# Side-chain swaps in a minibinder against a ToxN/AbiQ family toxin

The target was a bacterial ToxN/AbiQ family toxin from a type III toxin-antitoxin system.

Target sequence: METKRWNCKEGEERIAPLYLKEEVSMISTEDYALYTIDINYLRYLYSIDKEVYYNPSYKTRIKPFVGIITGIQNNEYFIPLTSAKPKHKKWRNVSSSHFLVYETIRKNIDHIIVNDDIYKKGSKEEEIIHVLSVLDIKKMIPLVQNCYEKIDIENINDKKFQSLLKKELDFCKKHKKKILKKVENFYTTQVKNNTVKFASCNFALLEKAMEDYKKEKE

Starting minibinder sequence: PPPQAPPGTPEFREQALEGARNAENDDELYQIAYYLRDVGQLELAAEVERMAKAAERERKRRARR

Predicted starting complex, target first:
């Protein structure tokens, strides 16, 4: 019984756990955390469904590998956080298939506008929405044990990136109930109707792929 | 269900337009249009973007009432 080829060795190399400097509250982190996915598993799923977030020519470990994990029925699913882009200025904050992950700031009081960052009007005149990322439900994938690794946010040296991840995690924790409802609804709608929305991962297909991957390793 | 067809095929076009017809709101239509640009389907993206703009105008008209 081999149980280890699935450890996220490439992800571990990129996120070295030197030691913990800032601790996330035990209450707030036990339910949600940020994760990376083993690149060999991603590549395998991509070979089966081209809508899986994976770039075969790529070597950086940016947004497609960072996301949250939640349970759906009998499976765990990874939901990716993807980079904010100018197109997201026009998206509503929540839909059946996405959450803009954002913070609300007071213009000229709390925040100096950064040229390449993505901003939207807030609900009040003095408030603006700083879009940090997109939680992309269409691209969620089912997980196999030992194919993901928790990100040790406190051990990240880049303070700007560390701050970004803390804000993203806090957003996900704050909206946990709504996220779970949207995710479950999206999954159930696809599976119950036996149809796959355009540009969405095929959950039934990927779940079969996941089971095949498990059997190969037993 | 079968996987999505490769971009540029007639089946892909049919799937994209079916997705657009089934979209719940203008945001979903914009998401489809942007996806189509990302995969190099610029004319089809423009078709779906026009649908998104029409849906957006209708939503805004209803909000004023």
């Amino acid at each position: 019984m081999e149980t280890k080829r699935w450890n996220c060795k490439e992800g571990e190399e990129r996120i070295a756990p030197l030691y913990l400097k800032e601790e996330v509250s035990m209450i707030s982190t036990e339910d949600y955390a940020l994760y990376t996915i083993d690149i060999n598993y991603l590549r395998y799923l991509y070979s089966i469904d081209k809508e899986v977030y994976y770039n075969p020519s790529y070597k950086t470990r940016i947004k497609p590998f960072v996301g949250i994990i939640t349970g759906i029925q009998n499976n765990e699913y990874f939901i990716p956080l993807t980079s904010a882009k100018p197109k997201h200025k026009k998206w509503r904050n929540v839909s059946s298939s996405h959450f803009l992950v954002y913070e609300t700031i007071r213009k000229n009081i709390d925040h100096i506008i950064v040229n390449d960052d993505i901003y939207k009007k807030g609900s009040k005149e003095e408030e603006i929405i700083h879009v940090l990322s997109v939680l992309d439900i269409k691209k969620m994938i089912p997980l196999v044990q030992n194919c993901y690794e928790k990100i040790d946010i406190e051990n990240i040296n880049d303070k700007k990136f560390q701050s970004l991840l803390k804000k993203e995690l806090d957003f996900c924790k704050k909206h946990k109930k709504k996220i779970l409802k949207k995710v479950e609804n999206f999954y159930t709608t696809q599976v119950k109707n036996n149809t796959v929305k355009f540009a969405s991962c095929n959950f039934a297909l990927l779940e079969k792929a996941m089971e095949d991957y498990k059997k190969e390793k037993e | 269900p079968p996987p999505q067809a490769p971009p540029g095929t007639p089946e892909f076009r049919e799937q994209a337009l079916e997705g657009a017809r089934n979209a719940e709101n203008d945001d979903e239509l914009y998401q489809i249009a942007y996806y189509l640009r990302d995969v190099g389907q610029l004319e089809l993206a423009a078709e779906v973007e026009r649908m998104a703009k029409a849906a957006e105008r209708e939503r805004k008209r209803r909000a004023r009432r």

All the structures and binding outcomes below were computed, and none was measured.

## 1. Asparagine 25 to aspartate

Asn25 sat in a binder loop, where it just grazed the target's Arg92. Swapping it for aspartate brought essentially no change in predicted binding.

Asp25 formed a salt bridge with Arg92. The attraction may have been offset by the cost of drawing charged groups away from water. The starting design remained the template, the best design so far and the base for the next swap.

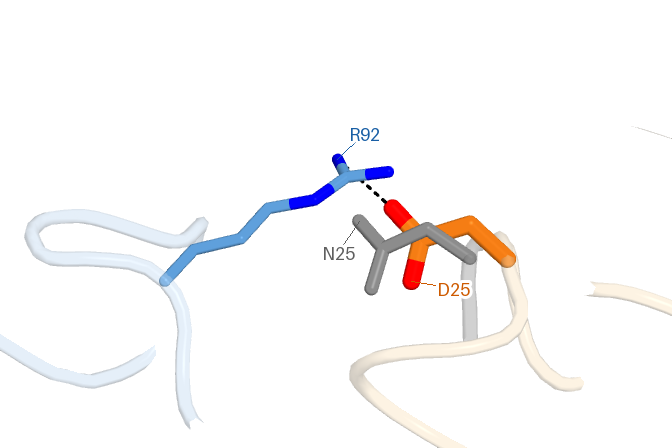
Asparagine 25 to aspartate beside the target's Arg92, with the old side chain in gray, the new one in orange and the target in blue. Here and below, any dashes link polar atoms that lie close in one sampled model; the text counts only contacts that most of the models share.

## 2. Phenylalanine 12 to leucine

Phe12, in the binder's first helix, rested against the target's Phe198. Changing it to leucine made for a worse predicted binder, and the swap was dropped.

Leu12 still reached Phe198, but the binder's Gln4 lost its hydrogen bonds to the target's Glu51 and Ala199 backbone. The binder's Asp27 also traded its salt bridge with Arg92 for a hydrogen bond to the target's Ser95. A smaller, nonaromatic side chain may have let the binder settle differently, disturbing contacts elsewhere.

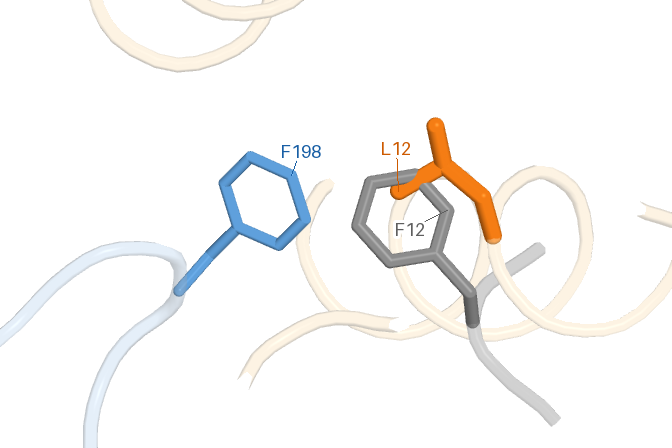
Phenylalanine 12 to leucine, with the target's Phe198.

## 3. Tyrosine 35 to valine

From the binder's second helix, Tyr35 hydrogen-bonded to the target's Glu51 and lay against that residue, Phe198 and Ala199. With valine in its place, predicted engagement with the target faded.

Val35 still touched Phe198 and Ala199 but no longer met Glu51. Elsewhere, the binder's Gln15 came away from Phe198, while its Gln31 gained a hydrogen bond to the target's Ser97. Tyrosine probably suited this spot because its ring could cover nonpolar surface while its hydroxyl reached the glutamate. The template kept Tyr35.

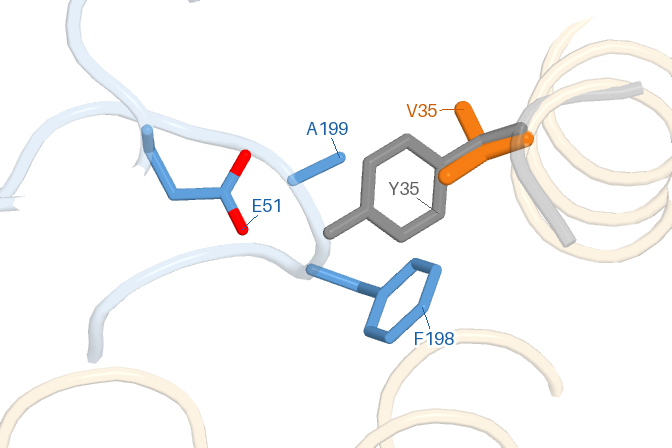
Tyrosine 35 to valine, with the target's Glu51, Phe198 and Ala199.

## 4. Tyrosine 34 to phenylalanine

The binder's neighboring Tyr34 leaned on the target's Lys87 and Trp91. When it became phenylalanine, modelled engagement persisted about unchanged.

Phe34 held on to Lys87 and lost touch with Trp91. This suggested that neither the hydroxyl nor that particular contact with Trp91 contributed much. The swap was not carried forward.

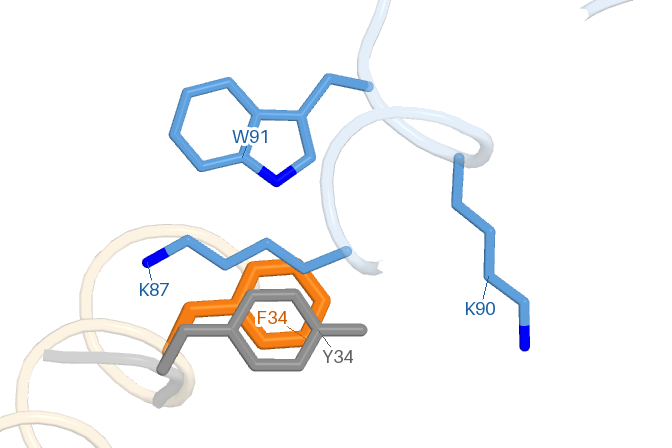
Tyrosine 34 to phenylalanine, near the target's Lys87, Lys90 and Trp91.

## 5. Glutamate 28 to isoleucine

Glu28, early in the binder's second helix, made a salt bridge with the target's Lys197. Isoleucine here gave a far worse binder in the prediction.

The design could not be placed reliably on the target, so its contacts were unknown. Losing an acid that faced a basic stretch of the target was one plausible cause, and isoleucine's branched shape may also have fitted the helix poorly. Glu28 stayed.

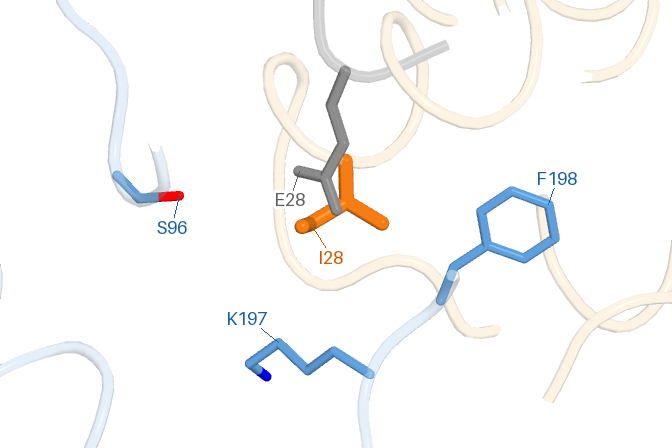
Glutamate 28 to isoleucine, with the target's Ser96, Lys197 and Phe198.

## 6. Leucine 36 to glutamine

Leu36, further along the same helix, was among the binder side chains surrounding the target's Phe198. Replacing it with glutamine made for a much worse predicted binder.

No trustworthy arrangement of the complex emerged. A polar amide would probably be costly to bury beside a phenyl ring, and it might also have loosened the binder's own core. The template retained leucine.

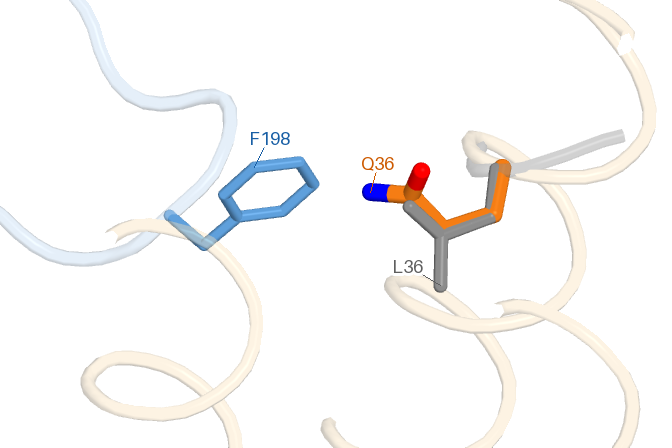
Leucine 36 to glutamine, beside the target's Phe198.

## 7. Phenylalanine 12 to tryptophan

This design exchanged the binder's Phe12, which lay against the target's Phe198, for the larger tryptophan. Its engagement with the target was predicted to weaken, and the template stayed as it was.

Trp12 maintained contact with Phe198, but the binder's Gln4 lost its hydrogen bond to the target's Ala199 backbone. Leucine had cost the same bond. With both a smaller and a larger replacement falling short, the position seemed to favor phenylalanine's particular size and shape.

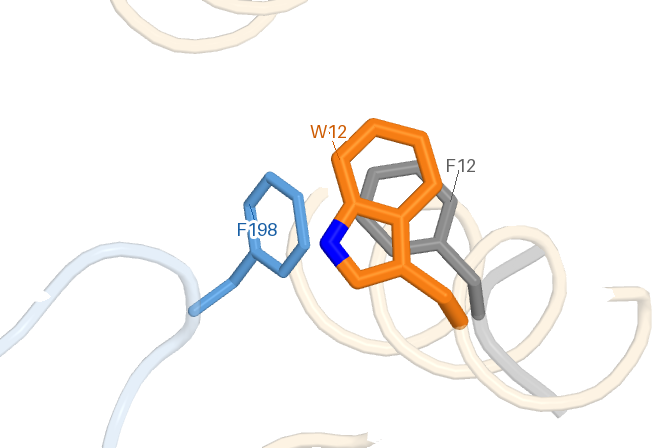
Phenylalanine 12 to tryptophan, with the target's Phe198.

## 8. Isoleucine 32 to threonine

Ile32, in the binder's second helix, also bordered the target's Phe198. With threonine there, computed engagement held roughly steady.

Thr32 still touched the ring. Like isoleucine, threonine branches close to the backbone and carries a methyl group, which may have preserved enough of the fit. Ile32 remained in the template.

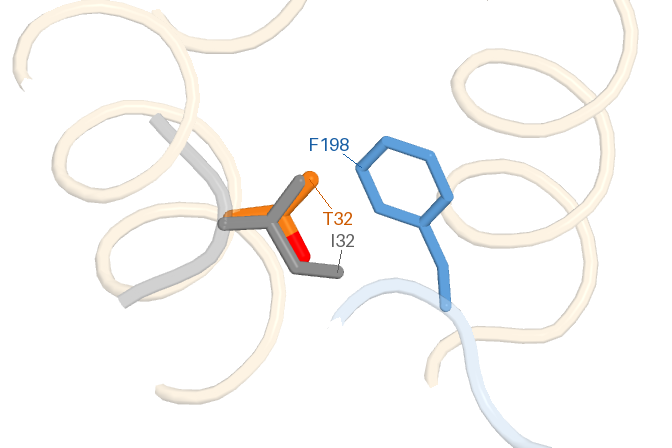
Isoleucine 32 to threonine, next to the target's Phe198.

## 9. Alanine 16 to methionine

Ala16 presented its small methyl group to the target's Phe198 from the binder's first helix. The swap to methionine produced a far worse predicted binder and was discarded.

The design's position on the target became uncertain. Since alanine was already close enough to touch Phe198, a long side chain probably crowded the space that the ring needed.

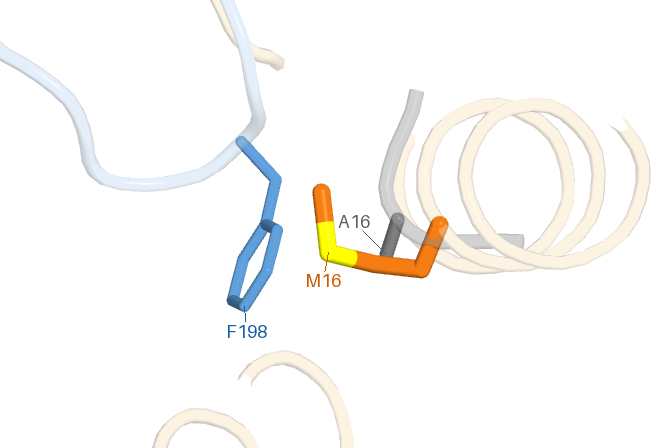
Alanine 16 to methionine, with the target's Phe198.

## 10. Glutamine 4 to valine

Gln4, in the binder's opening loop, lay against the target's Phe198 and hydrogen-bonded to Glu51 and the backbone of Ala199. Valine at this position made for a weaker binder in the model.

Val4 only brushed Glu51 and Phe198, and the salt bridge from the binder's Asp27 to the target's Arg92 disappeared too. Valine's short side chain cannot form hydrogen bonds, so the loop likely lost an anchor. Gln4 was kept.

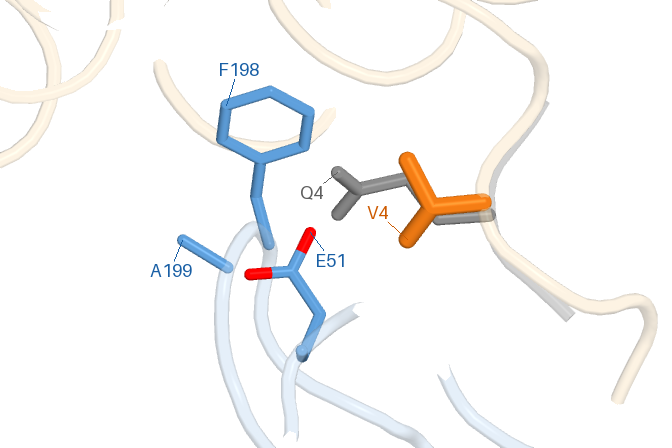
Glutamine 4 to valine, with the target's Glu51, Phe198 and Ala199.

## 11. Aspartate 27 to glutamine

Near the start of the binder's second helix, Asp27 nestled against the target's Arg92 and formed a salt bridge with it. The glutamine variant's predicted engagement fell sharply.

There was no dependable bound structure to inspect. The lost negative charge was a likely cause, though aspartate also tends to stabilize the first turn of a helix and may have supported the binder's shape. The template kept Asp27.

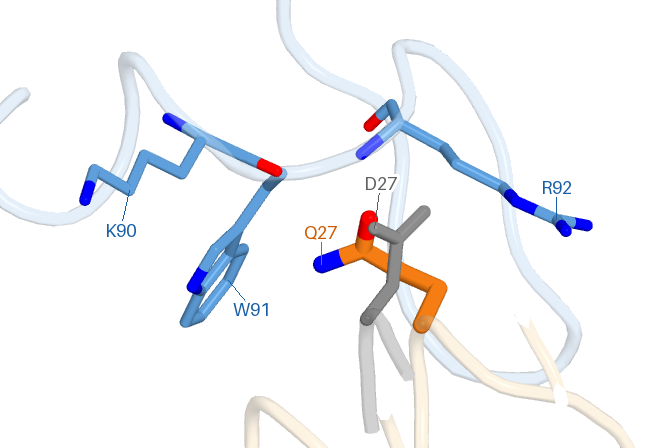
Aspartate 27 to glutamine, near the target's Lys90, Trp91 and Arg92.

## 12. Tyrosine 30 to aspartate

Tyr30, in the binder's second helix, had no consistent contact with the target. When it became aspartate, predicted engagement intensified.

Asp30 formed a salt bridge with the target's Lys90 and settled against Trp91. The binder's Gln31 gained a hydrogen bond to the target's Lys138, while the binder's Asp38 lost its salt bridge with Lys87. A compact acid probably complemented this positively charged patch better than a bulky ring had. This design became the template.

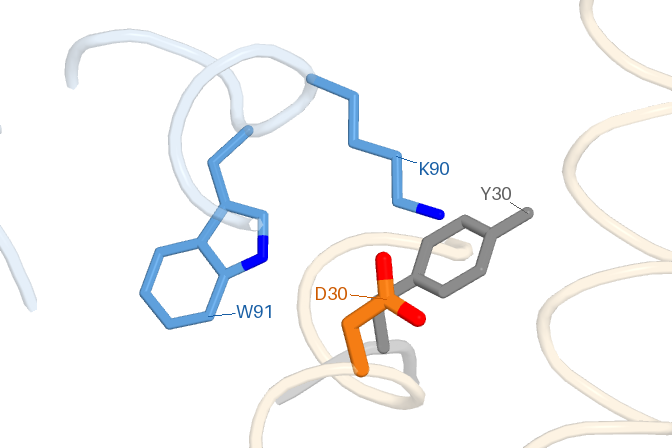
Tyrosine 30 to aspartate, with the target's Lys90 and Trp91.

## 13. Tyrosine 34 to tryptophan

In the new template, the binder's Tyr34 rested on the target's Lys87. Tryptophan here gave a better predicted binder.

Trp34 stayed against Lys87, and the binder's Asp30 picked up a hydrogen bond to the target's Trp91. The broader ring may have covered more of the lysine's hydrocarbon stem or helped to seat the helix. Either reading fitted the earlier neutral result with phenylalanine, which kept a ring without enlarging it. Trp34 joined Asp30 in the template.

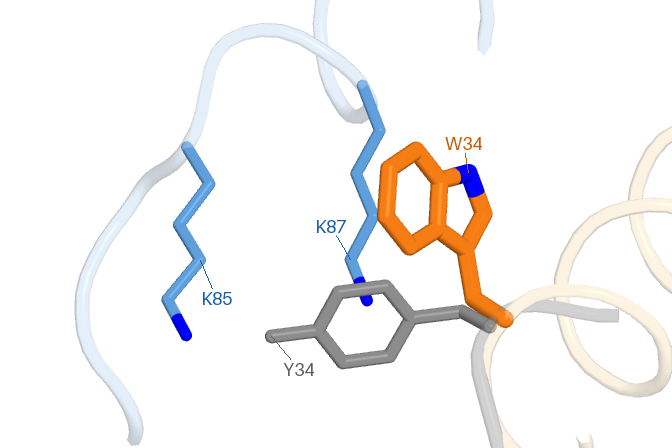
Tyrosine 34 to tryptophan, with the target's Lys85 and Lys87.

## 14. Glutamine 31 to histidine

Gln31, in the binder's second helix, lay alongside the target's Trp91 and hydrogen-bonded to His98. Swapping it for histidine made for a poorer binder in the prediction.

His31 preserved the Trp91 contact but not the hydrogen bond. Its rigid ring probably could not position a polar atom as the more flexible glutamine had. The swap was set aside.

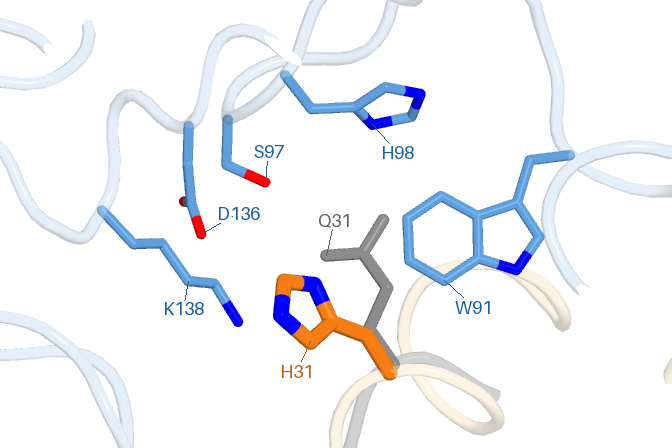
Glutamine 31 to histidine, among the target's Trp91, Ser97, His98, Asp136 and Lys138.

## 15. Glutamate 24 to phenylalanine

Glu24, in the loop before the binder's second helix, only skimmed the target's Ser96 and Lys197. With phenylalanine there, modelled engagement dropped steeply.

Phe24 found no lasting partner on the target. So small a change in contacts did not explain so large a loss, though altered loop shape or weaker long-range attraction might have contributed. Glu24 stayed in the template.

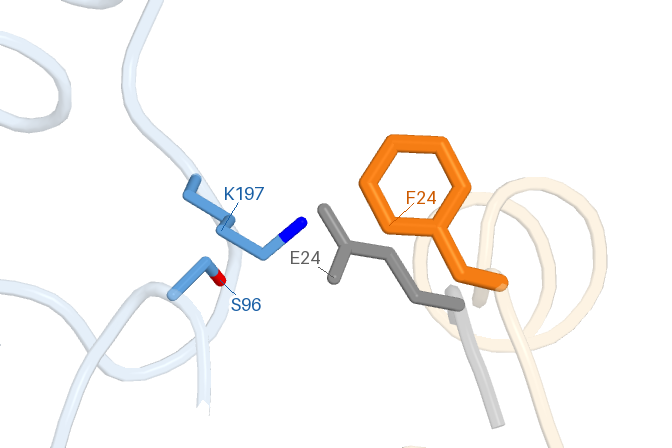
Glutamate 24 to phenylalanine, with the target's Ser96 and Lys197.

## 16. Arginine 59 to tyrosine

Arg59, in the binder's third helix, held its positive charge close to that of the target's Arg92. After the swap to tyrosine, predicted engagement waned drastically.

The design had no well-defined placement on the target, leaving the cause open. Arg59 may have stabilized the binder itself, perhaps by balancing nearby acids, in a way that outweighed any repulsion from Arg92. The arginine was retained.

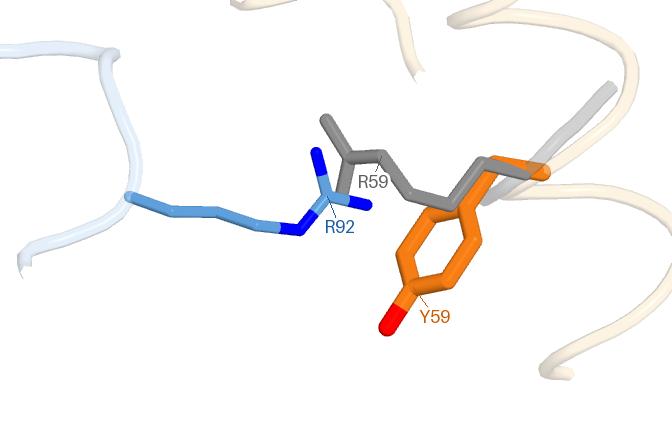
Arginine 59 to tyrosine near the target's Arg92, with the variant overlaid on the template's pose.

## 17. Asparagine 25 to histidine

In the current template, the binder's loop residue Asn25 sat against the target's Arg92. Histidine in its place gave a better predicted binder.

His25 also lay against Arg92. The binder's Glu28 switched its salt bridge from the target's Lys197 to Arg92, and the binder's Arg59 was no longer close to that arginine. The flat ring may have steered Arg92 toward more favorable neighbors. Since aspartate had made no clear difference here, albeit in the starting design, shape perhaps mattered more than charge. His25 was carried forward.

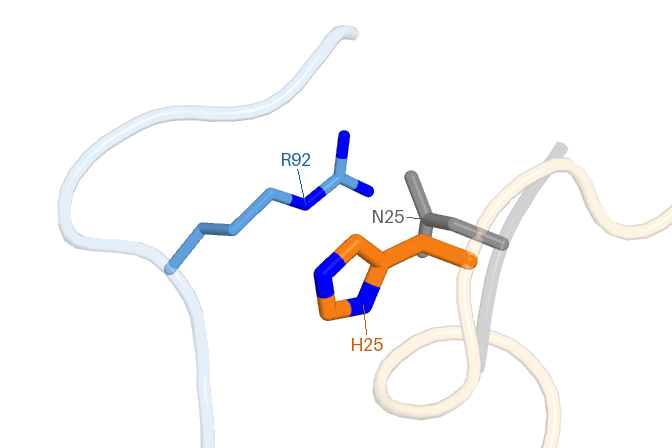
Asparagine 25 to histidine, beside the target's Arg92.

## The resulting design

The best design combined asparagine 25 to histidine, tyrosine 30 to aspartate and tyrosine 34 to tryptophan. It was predicted to bind far better than the starting design, and its interface was modelled with confidence.

Final sequence: PPPQAPPGTPEFREQALEGARNAEHDDELDQIAWYLRDVGQLELAAEVERMAKAAERERKRRARR

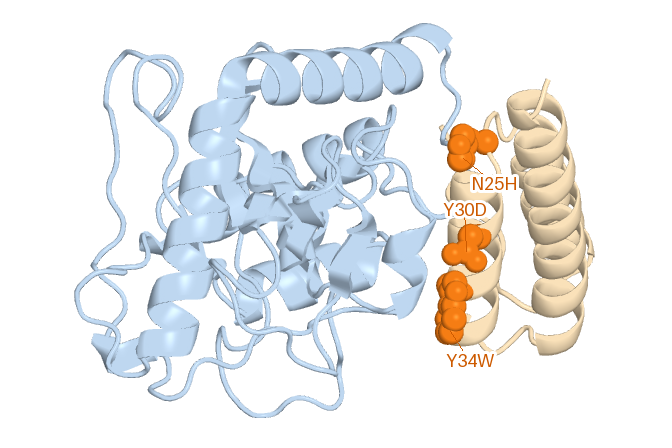
The whole final complex, with the target in pale blue, the binder in pale orange and the swapped side chains His25, Asp30 and Trp34 as orange spheres.

## What this target wants from a binder

The predictions favored a closely fitted pocket for the target's Phe198, built from the binder's Gln4, Phe12, Gln15, Ala16, Ile32, Tyr35 and Leu36. They preferred phenylalanine at 12, a small side chain at 16 and a nonpolar one at 36, while 32 tolerated threonine. Positions 4 and 35 did best with side chains able to reach and hydrogen-bond to the target's Glu51.

Along the target's basic stretch from Lys87 to Arg92, the predictions favored acids at binder positions 27, 28 and 30, histidine at 25 against Arg92, and a broad aromatic ring at 34 against Lys87. Asp30 appeared to offer more than charge, since its contact in the final design was a hydrogen bond to the target's Trp91. Position 31 favored a flexible amide that could touch Trp91 and bond to the target's His98 or Lys138.

The swaps to avoid, by these predictions, were those that crowded or reshaped the Phe198 pocket, removed its hydrogen bonds, or took the charge from binder position 27 or 28. Aromatic replacements for the binder's Glu24 and Arg59 were also strongly disfavored, so a faint or seemingly repulsive contact was no assurance that a residue could be spared.